Fitting a nanobody to a helical surface of a CID domain

A protein surface that mixes oily side chains with charged ones poses a chemical problem: a binder gains by hiding the oily groups from water, but pays for any charge it buries without a partner. The target here, a CID domain-containing protein from flowering plants (Mesangiospermae), offers such a mixture on its helices. All structures and binding effects that follow come from computation, and none has been measured.

The target sequence is: MSTGFSAEIFVQKLAKLNIAQQSIETLSHWCIFHHRCCQEVVDIWNKDFHSAPQERKISLLYLANDIMQNSKKDGMRYIHEFLKVIAAALDDLFTNGDDFGRNVVKRLVRETYSCFYYLIL

The starting nanobody is: QVQLQESGGGLVQAGGSLRLSCAVSGSDIIILLTDWYRQAPGKQRELVASLLRNMPGQYADSVKGRFTITRDNAKNTVYLQMNSLKPEDTAVYYCHAVVVPRSDLGILRSYWGQGTQVTVSS

Structure prediction before any mutation:
Amino acid sequence: MSTGFSAEIFVQKLAKLNIAQQSIETLSHWCIFHHRCCQEVVDIWNKDFHSAPQERKISLLYLANDIMQNSKKDGMRYIHEFLKVIAAALDDLFTNGDDFGRNVVKRLVRETYSCFYYLIL
Amino acid sequence: QVQLQESGGGLVQAGGSLRLSCAVSGSDIIILLTDWYRQAPGKQRELVASLLRNMPGQYADSVKGRFTITRDNAKNTVYLQMNSLKPEDTAVYYCHAVVVPRSDLGILRSYWGQGTQVTVSS
Repeated sequence: MSTGFSAEIFVQKLAKLNIAQQSIETLSHWCIFHHRCCQEVVDIWNKDFHSAPQERKISLLYLANDIMQNSKKDGMRYIHEFLKVIAAALDDLFTNGDDFGRNVVKRLVRETYSCFYYLIL
Repeated sequence: QVQLQESGGGLVQAGGSLRLSCAVSGSDIIILLTDWYRQAPGKQRELVASLLRNMPGQYADSVKGRFTITRDNAKNTVYLQMNSLKPEDTAVYYCHAVVVPRSDLGILRSYWGQGTQVTVSS
């Protein structure tokens, strides 16, 4: 098996993602380690998101937030890529989700916005 | 209400230049990200250029060195300068923007323009 980044490896890891904090943080760290592949990571994330049921959409949004929060120390690569897709993803869950999904969106919007603060300065 | 209006498309000879504009209307907003996408007949929409606030532009390999994305904050307008145009650049070009209101930085919105046709004749 090859080491390092591979789209197939990421798809397999993403399939195992759940809402547990340790699951989110472990995959986030892996994604940040492979930041040179951030465009492909975010593309795969976005395709998975739009085909996912609500529970999985929530896990994916927590993953995106954790990546954005923890990658900004190493530059703006992930924030740039996620900004292309994250507003539509949040709107999808807010519009199509139940009350639990809408409350997740409300929480995550404020947390993800803190990442954008560095862009304004 | 935020609206995006593209302009500047048209017919041009191969080797020529065009400048596309995307005017972002709306009061008291911050534009975080602006993208240009294009869609040729029978093909999927593809990203051409992306400009994150306060960062250098990103470009698709097919346009790198020929296209330049810039922003005029005073006018809330984003430009795509397209030089050395090729017939392969023929497409409808769409502007996409991600904005926040200055009054509530917790609101993130994305908007699309209606598109402008670019046709490059051989």

Residues are numbered sequentially along each chain, with no antibody numbering scheme. At the start, the binder's CDR1 loop lies against target Leu83, Lys84, Phe116 and Ile120, CDR2 against Met76, His80 and Leu119, and CDR3 against Leu83, Ala87, Tyr113 and Phe116. Mutations are always in the binder, and each variant is compared with the working design, the best one so far.

We begin with Leu33→Lys in CDR1, where the leucine rests against target Leu83 and Lys84. This variant is predicted to bind far less strongly than the working design, and no reliable pose emerges. A positive charge is probably unwelcome between a leucine and another lysine.

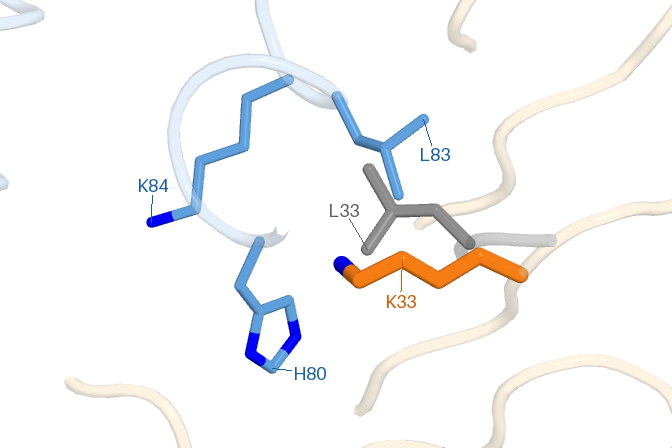
Leu33→Lys is shown near target His80, Leu83 and Lys84, with the old side chain gray, the new one orange and target residues blue. Dashes in these pictures mark polar contacts in a single prediction; a bond that most other predictions lack is treated as absent in the text.

Arg53→Tyr changes a CDR2 residue that only grazes target Leu119 and Ile120. Predicted binding deteriorates sharply, and the complex cannot be placed with confidence. Such light contacts explain little, though a rigid ring may fit less easily than a flexible arginine.

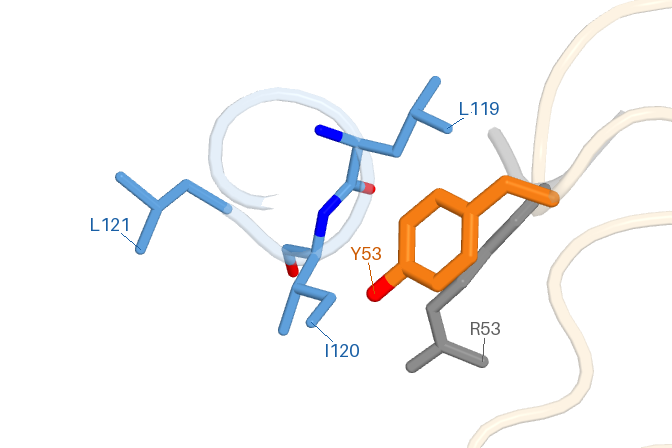
Arg53→Tyr is overlaid on the working design near target Leu119, Ile120 and Leu121.

Consider Asn54→Gly + Ile107→Asp. Asn54 hydrogen-bonds to the backbone of target Leu119, while Ile107 in CDR3 has no lasting contact. The pair is predicted to worsen binding greatly, leaving no dependable pose. Either the missing hydrogen bond or the new charge could be responsible.

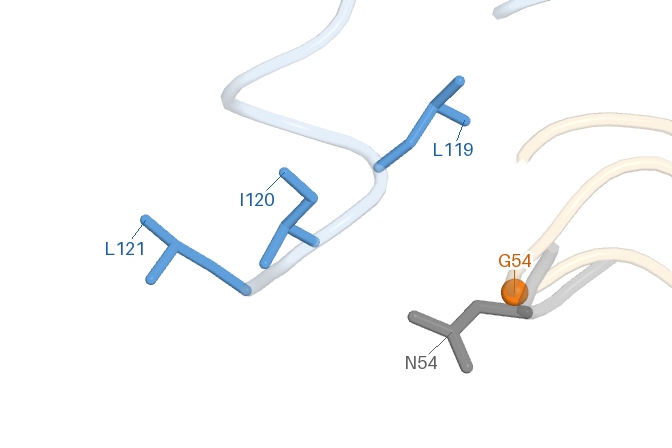
Asn54→Gly is overlaid on the working design near target Leu119, Ile120 and Leu121.

Asp35→Tyr + Asn54→Trp replaces an aspartate that brushes target Lys84, along with the same hydrogen-bonding asparagine. In this model, the binder appears much worse at binding, and its position is uncertain. Two large rings may crowd the interface, and a negative charge near the lysine is gone.

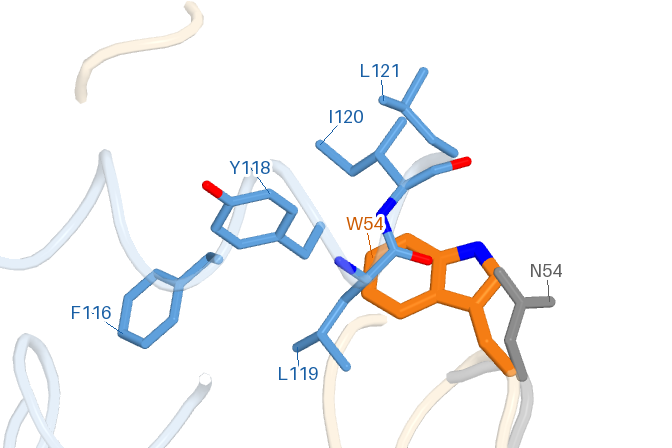
Asn54→Trp is overlaid on the working design near target Phe116, Tyr118, Leu119, Ile120 and Leu121.

In Leu32→Asn + Leu52→Glu, the first leucine lies on target Phe116 and the second on His80 and Leu119. This variant is expected to bind far more weakly, with no convincing arrangement of the chains. Polar groups facing a largely oily surface would probably give up water for little return, though we cannot divide the cost between them.

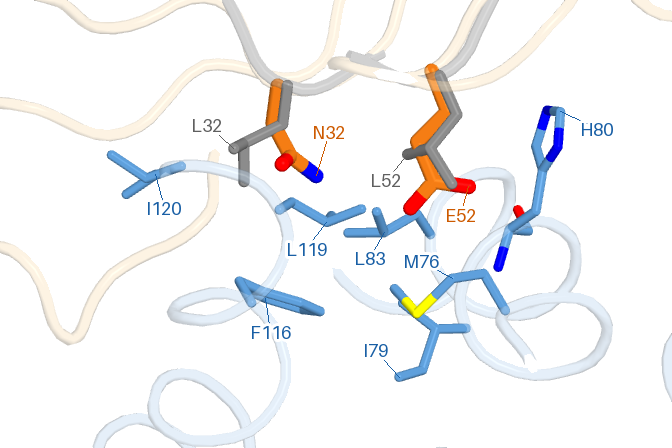
Leu32→Asn + Leu52→Glu is overlaid on the working design near target Met76, Ile79, His80, Leu83, Phe116, Leu119 and Ile120.

Val98→Ala + Ser110→Leu alters CDR3 residues that lightly touch target Leu83 and Ala87, respectively. Computed binding falls steeply, and no trustworthy complex results. The contacts give no clear reason, but both residues lie near the base of the loop and may support its shape.

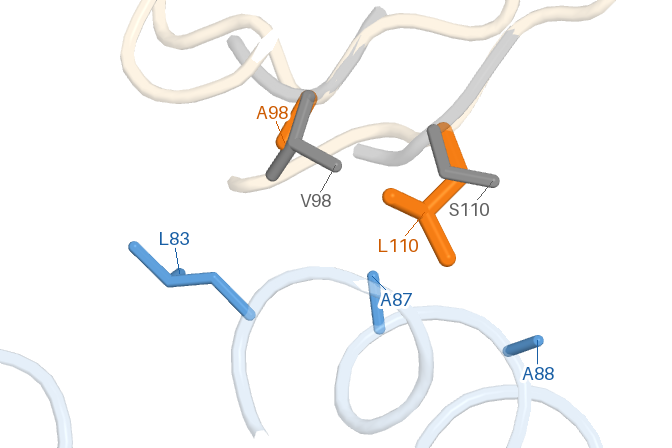
Val98→Ala + Ser110→Leu is overlaid on the working design near target Leu83, Ala87 and Ala88.

Take Leu51→Ala + Gly106→Asn, where the leucine skims target His80 and the glycine skims Val109 and Tyr113. The pair tends to weaken predicted binding severely, again without a settled pose. Alanine may remove support from CDR2, or asparagine may suit its nonpolar neighbors poorly. The starting sequence remains the working design.

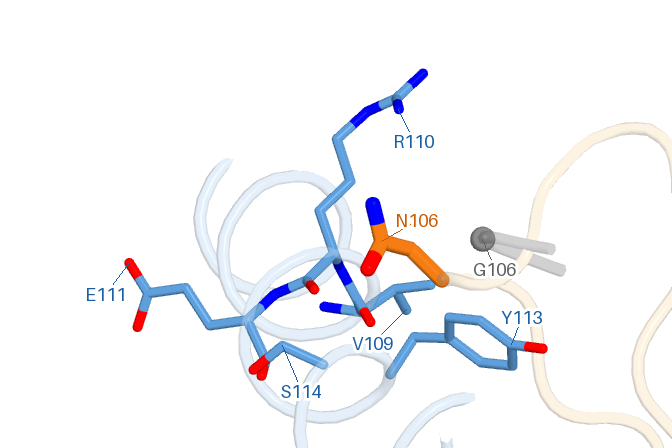
Gly106→Asn is overlaid on the working design near target Val109, Arg110, Glu111, Tyr113 and Ser114.

Asn54→Gly + Pro101→Ser revisits the asparagine bonded to the backbone of target Leu119 and changes a CDR3 proline with no regular contact. In this model, the pair appears to leave the binder better at binding, and it enters the working design. Neither new residue holds a contact, so the gain may come from altered loop flexibility. The Asn54 hydrogen bond is evidently dispensable here. That casts suspicion on Asp107 in the earlier Gly54 variant, although Ser101 might instead be compensating for the glycine.

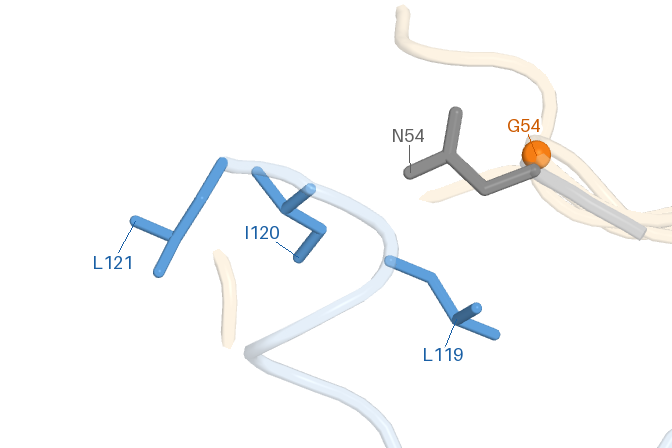
Asn54→Gly is shown near target Leu119, Ile120 and Leu121.

Gly106→Phe returns to the glycine that just reaches target Val109 and Tyr113. This variant is predicted to bind more strongly than the working design, and we keep it. The new ring packs against target Arg110 and Tyr113. Because this mutation stands alone, it earns the credit: it probably covers aromatic surface and part of the arginine side chain that glycine leaves exposed.

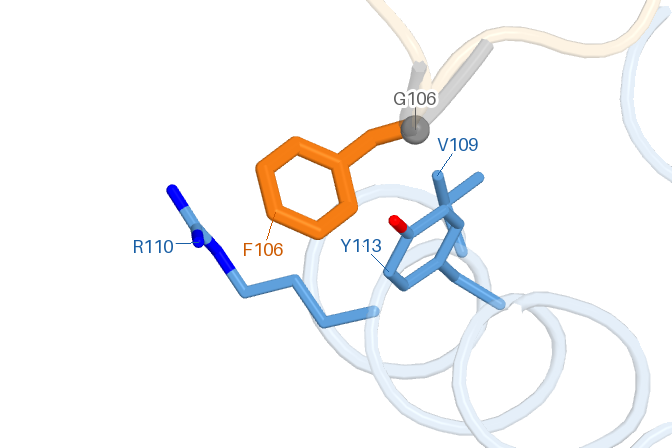
Gly106→Phe is shown near target Val109, Arg110 and Tyr113.

Ile107→Leu + Arg109→Leu changes CDR3 residues that now graze target Val109 and Ala87, respectively. Predicted binding improves greatly, and both mutations are carried forward. Yet binder Leu107 makes no lasting contact, and binder Leu109 still only brushes Ala87. Elsewhere, binder Asp35 settles against target Lys84 and binder Arg53 against Ile120, while binder Leu108 loses its packing on Leu83. This suggests that the whole nanobody seats itself a little differently, an effect we cannot assign to either mutation.

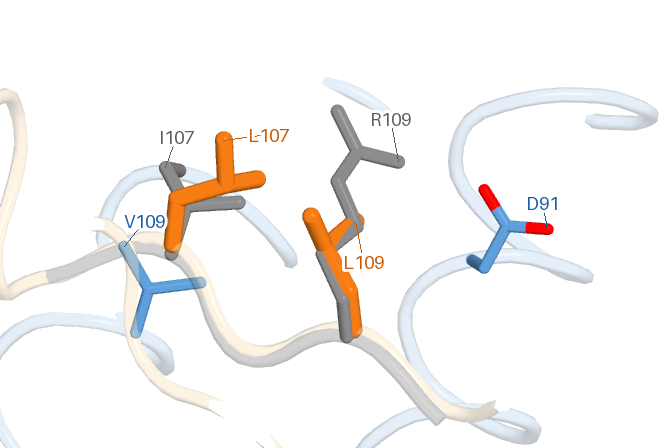
Ile107→Leu + Arg109→Leu is shown near target Asp91 and Val109.

Now consider Leu33→Val + Leu51→Phe. Leu33 spans target Leu83 and Lys84, and Leu51 lightly touches His80. The pair is expected to worsen binding and is set aside. Val33 keeps Leu83 but loses Lys84, while Phe51 gains nothing at His80. The shorter reach of valine is a plausible cause, though the phenylalanine may contribute.

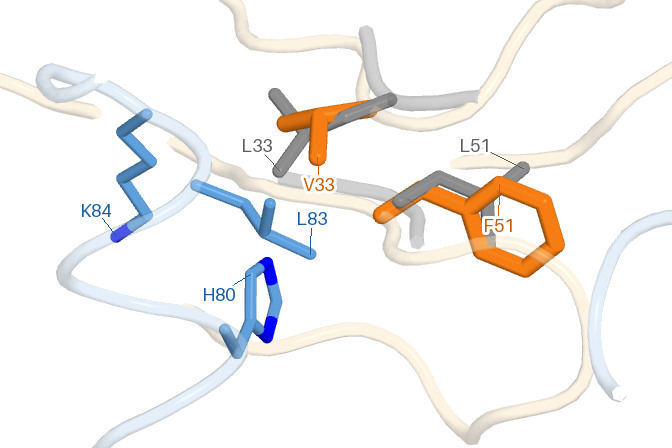
Leu33→Val + Leu51→Phe is shown near target His80, Leu83 and Lys84.

Asp35→Trp + Leu109→Phe replaces the aspartate now resting on target Lys84 and the leucine at the edge of Ala87. In this model, the binder appears far worse at binding, with no credible pose. Both variants that put a ring at position 35 fare badly, which suggests a preference for a small acidic group beside the lysine, but each carries a second mutation.

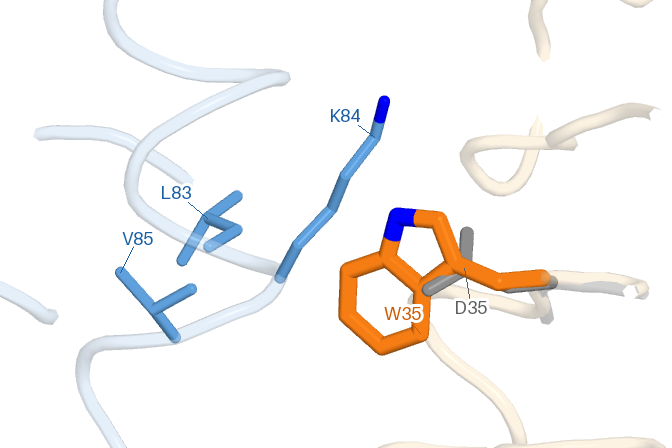
Asp35→Trp is overlaid on the working design near target Leu83, Lys84 and Val85.

In Phe106→Trp + Ser110→Gly, the phenylalanine by now covers target Val109, Arg110 and Tyr113, and the serine skims Ala87. This variant is expected to bind much less strongly than the working design. Trp106 retains only Tyr113, and Gly110 still skims Ala87. Packing is also lost between binder Leu32 and target Leu119, binder Arg53 and target Ile120, and binder Val100 and target Phe116. The larger ring may push the binder out of position, or the glycine may loosen CDR3.

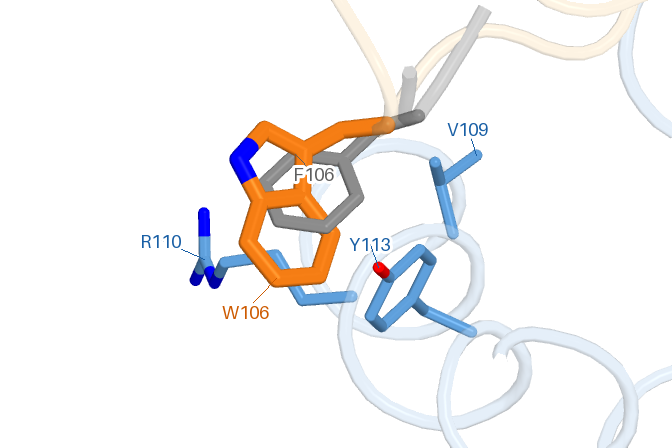
Phe106→Trp is shown near target Val109, Arg110 and Tyr113.

Leu33→Thr changes only the leucine lying across target Leu83 and Lys84. Modelled binding deteriorates a great deal. Like valine, threonine keeps Leu83 and loses Lys84, and it also brings a hydroxyl to a nonpolar contact. Together, lysine, valine and threonine suggest that this position needs both the reach and the oily character of leucine.

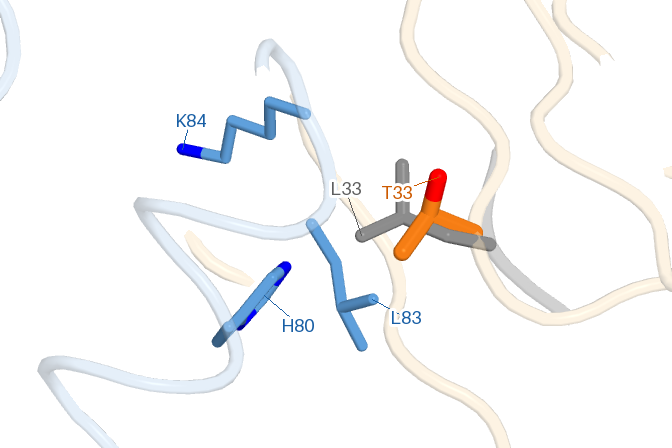
Leu33→Thr is shown near target His80, Leu83 and Lys84.

Consider Val100→Ile + Ser110→Asn, where the valine now sits on target Phe116 and the serine grazes Ala87. The pair tends to lower predicted binding sharply. Ile100 packs on Tyr113 in place of Phe116, and Asn110 brushes Ala87 and Ala88. Binder Leu32 loses target Leu119, and binder Asp35 loses Lys84. Even modest added bulk may shift a close fit, though either mutation could be the cause.

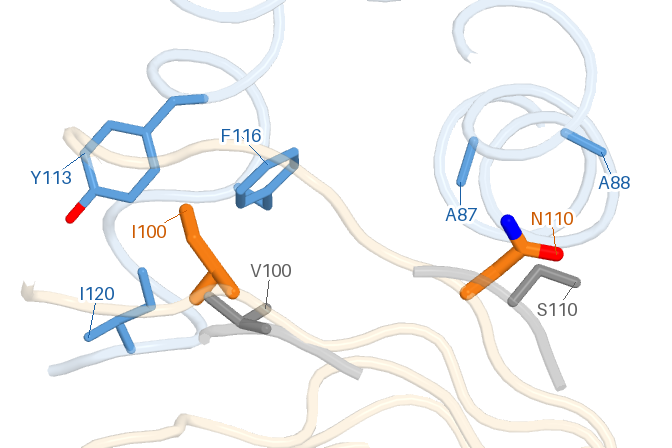
Val100→Ile + Ser110→Asn is shown near target Ala87, Ala88, Tyr113, Phe116 and Ile120.

The best design overall carries Asn54→Gly + Pro101→Ser + Gly106→Phe + Ile107→Leu + Arg109→Leu. It is predicted to bind far better than the start, with a confidently modelled interface.

Its sequence is: QVQLQESGGGLVQAGGSLRLSCAVSGSDIIILLTDWYRQAPGKQRELVASLLRGMPGQYADSVKGRFTITRDNAKNTVYLQMNSLKPEDTAVYYCHAVVVSRSDLFLLLSYWGQGTQVTVSS

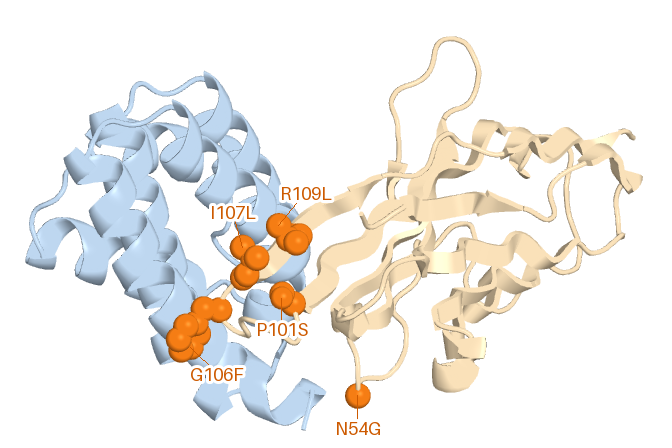
The final complex is shown with the target pale blue, the binder pale orange and the side chains that differ from the start as orange spheres.

For this target, the predictions favor a closely fitted nonpolar center. Binder Leu32, Leu33, Leu52, Val100 and Leu108 together cover target Leu83, Ala87, Phe116 and Leu119, with Leu33 also reaching Lys84. Around them, binder Ile30 meets target Ile120, Met55 meets Met76, and Leu105 meets Tyr113. Phenylalanine is the favored residue at binder position 106, against target Val109, Arg110 and Tyr113.

Polar side chains are favored where they have partners: binder Ser50 and Gln58 hydrogen-bond to target His80, Asp35 lies against Lys84, and Arg53 bonds to the backbone of Leu119 while packing on Leu119 and Ile120. The best design also has Gly54, Ser101, Leu107 and Leu109, whose benefit appears indirect and is seen only in pairs.

The predictions argue most directly against lysine or threonine at binder position 33 and tyrosine at 53. Less certainly, since the evidence comes from paired mutations, they discourage polar groups at 32 and 52, large rings at 35, extra bulk at 100, tryptophan at 106, aspartate at 107 and replacing Ser110.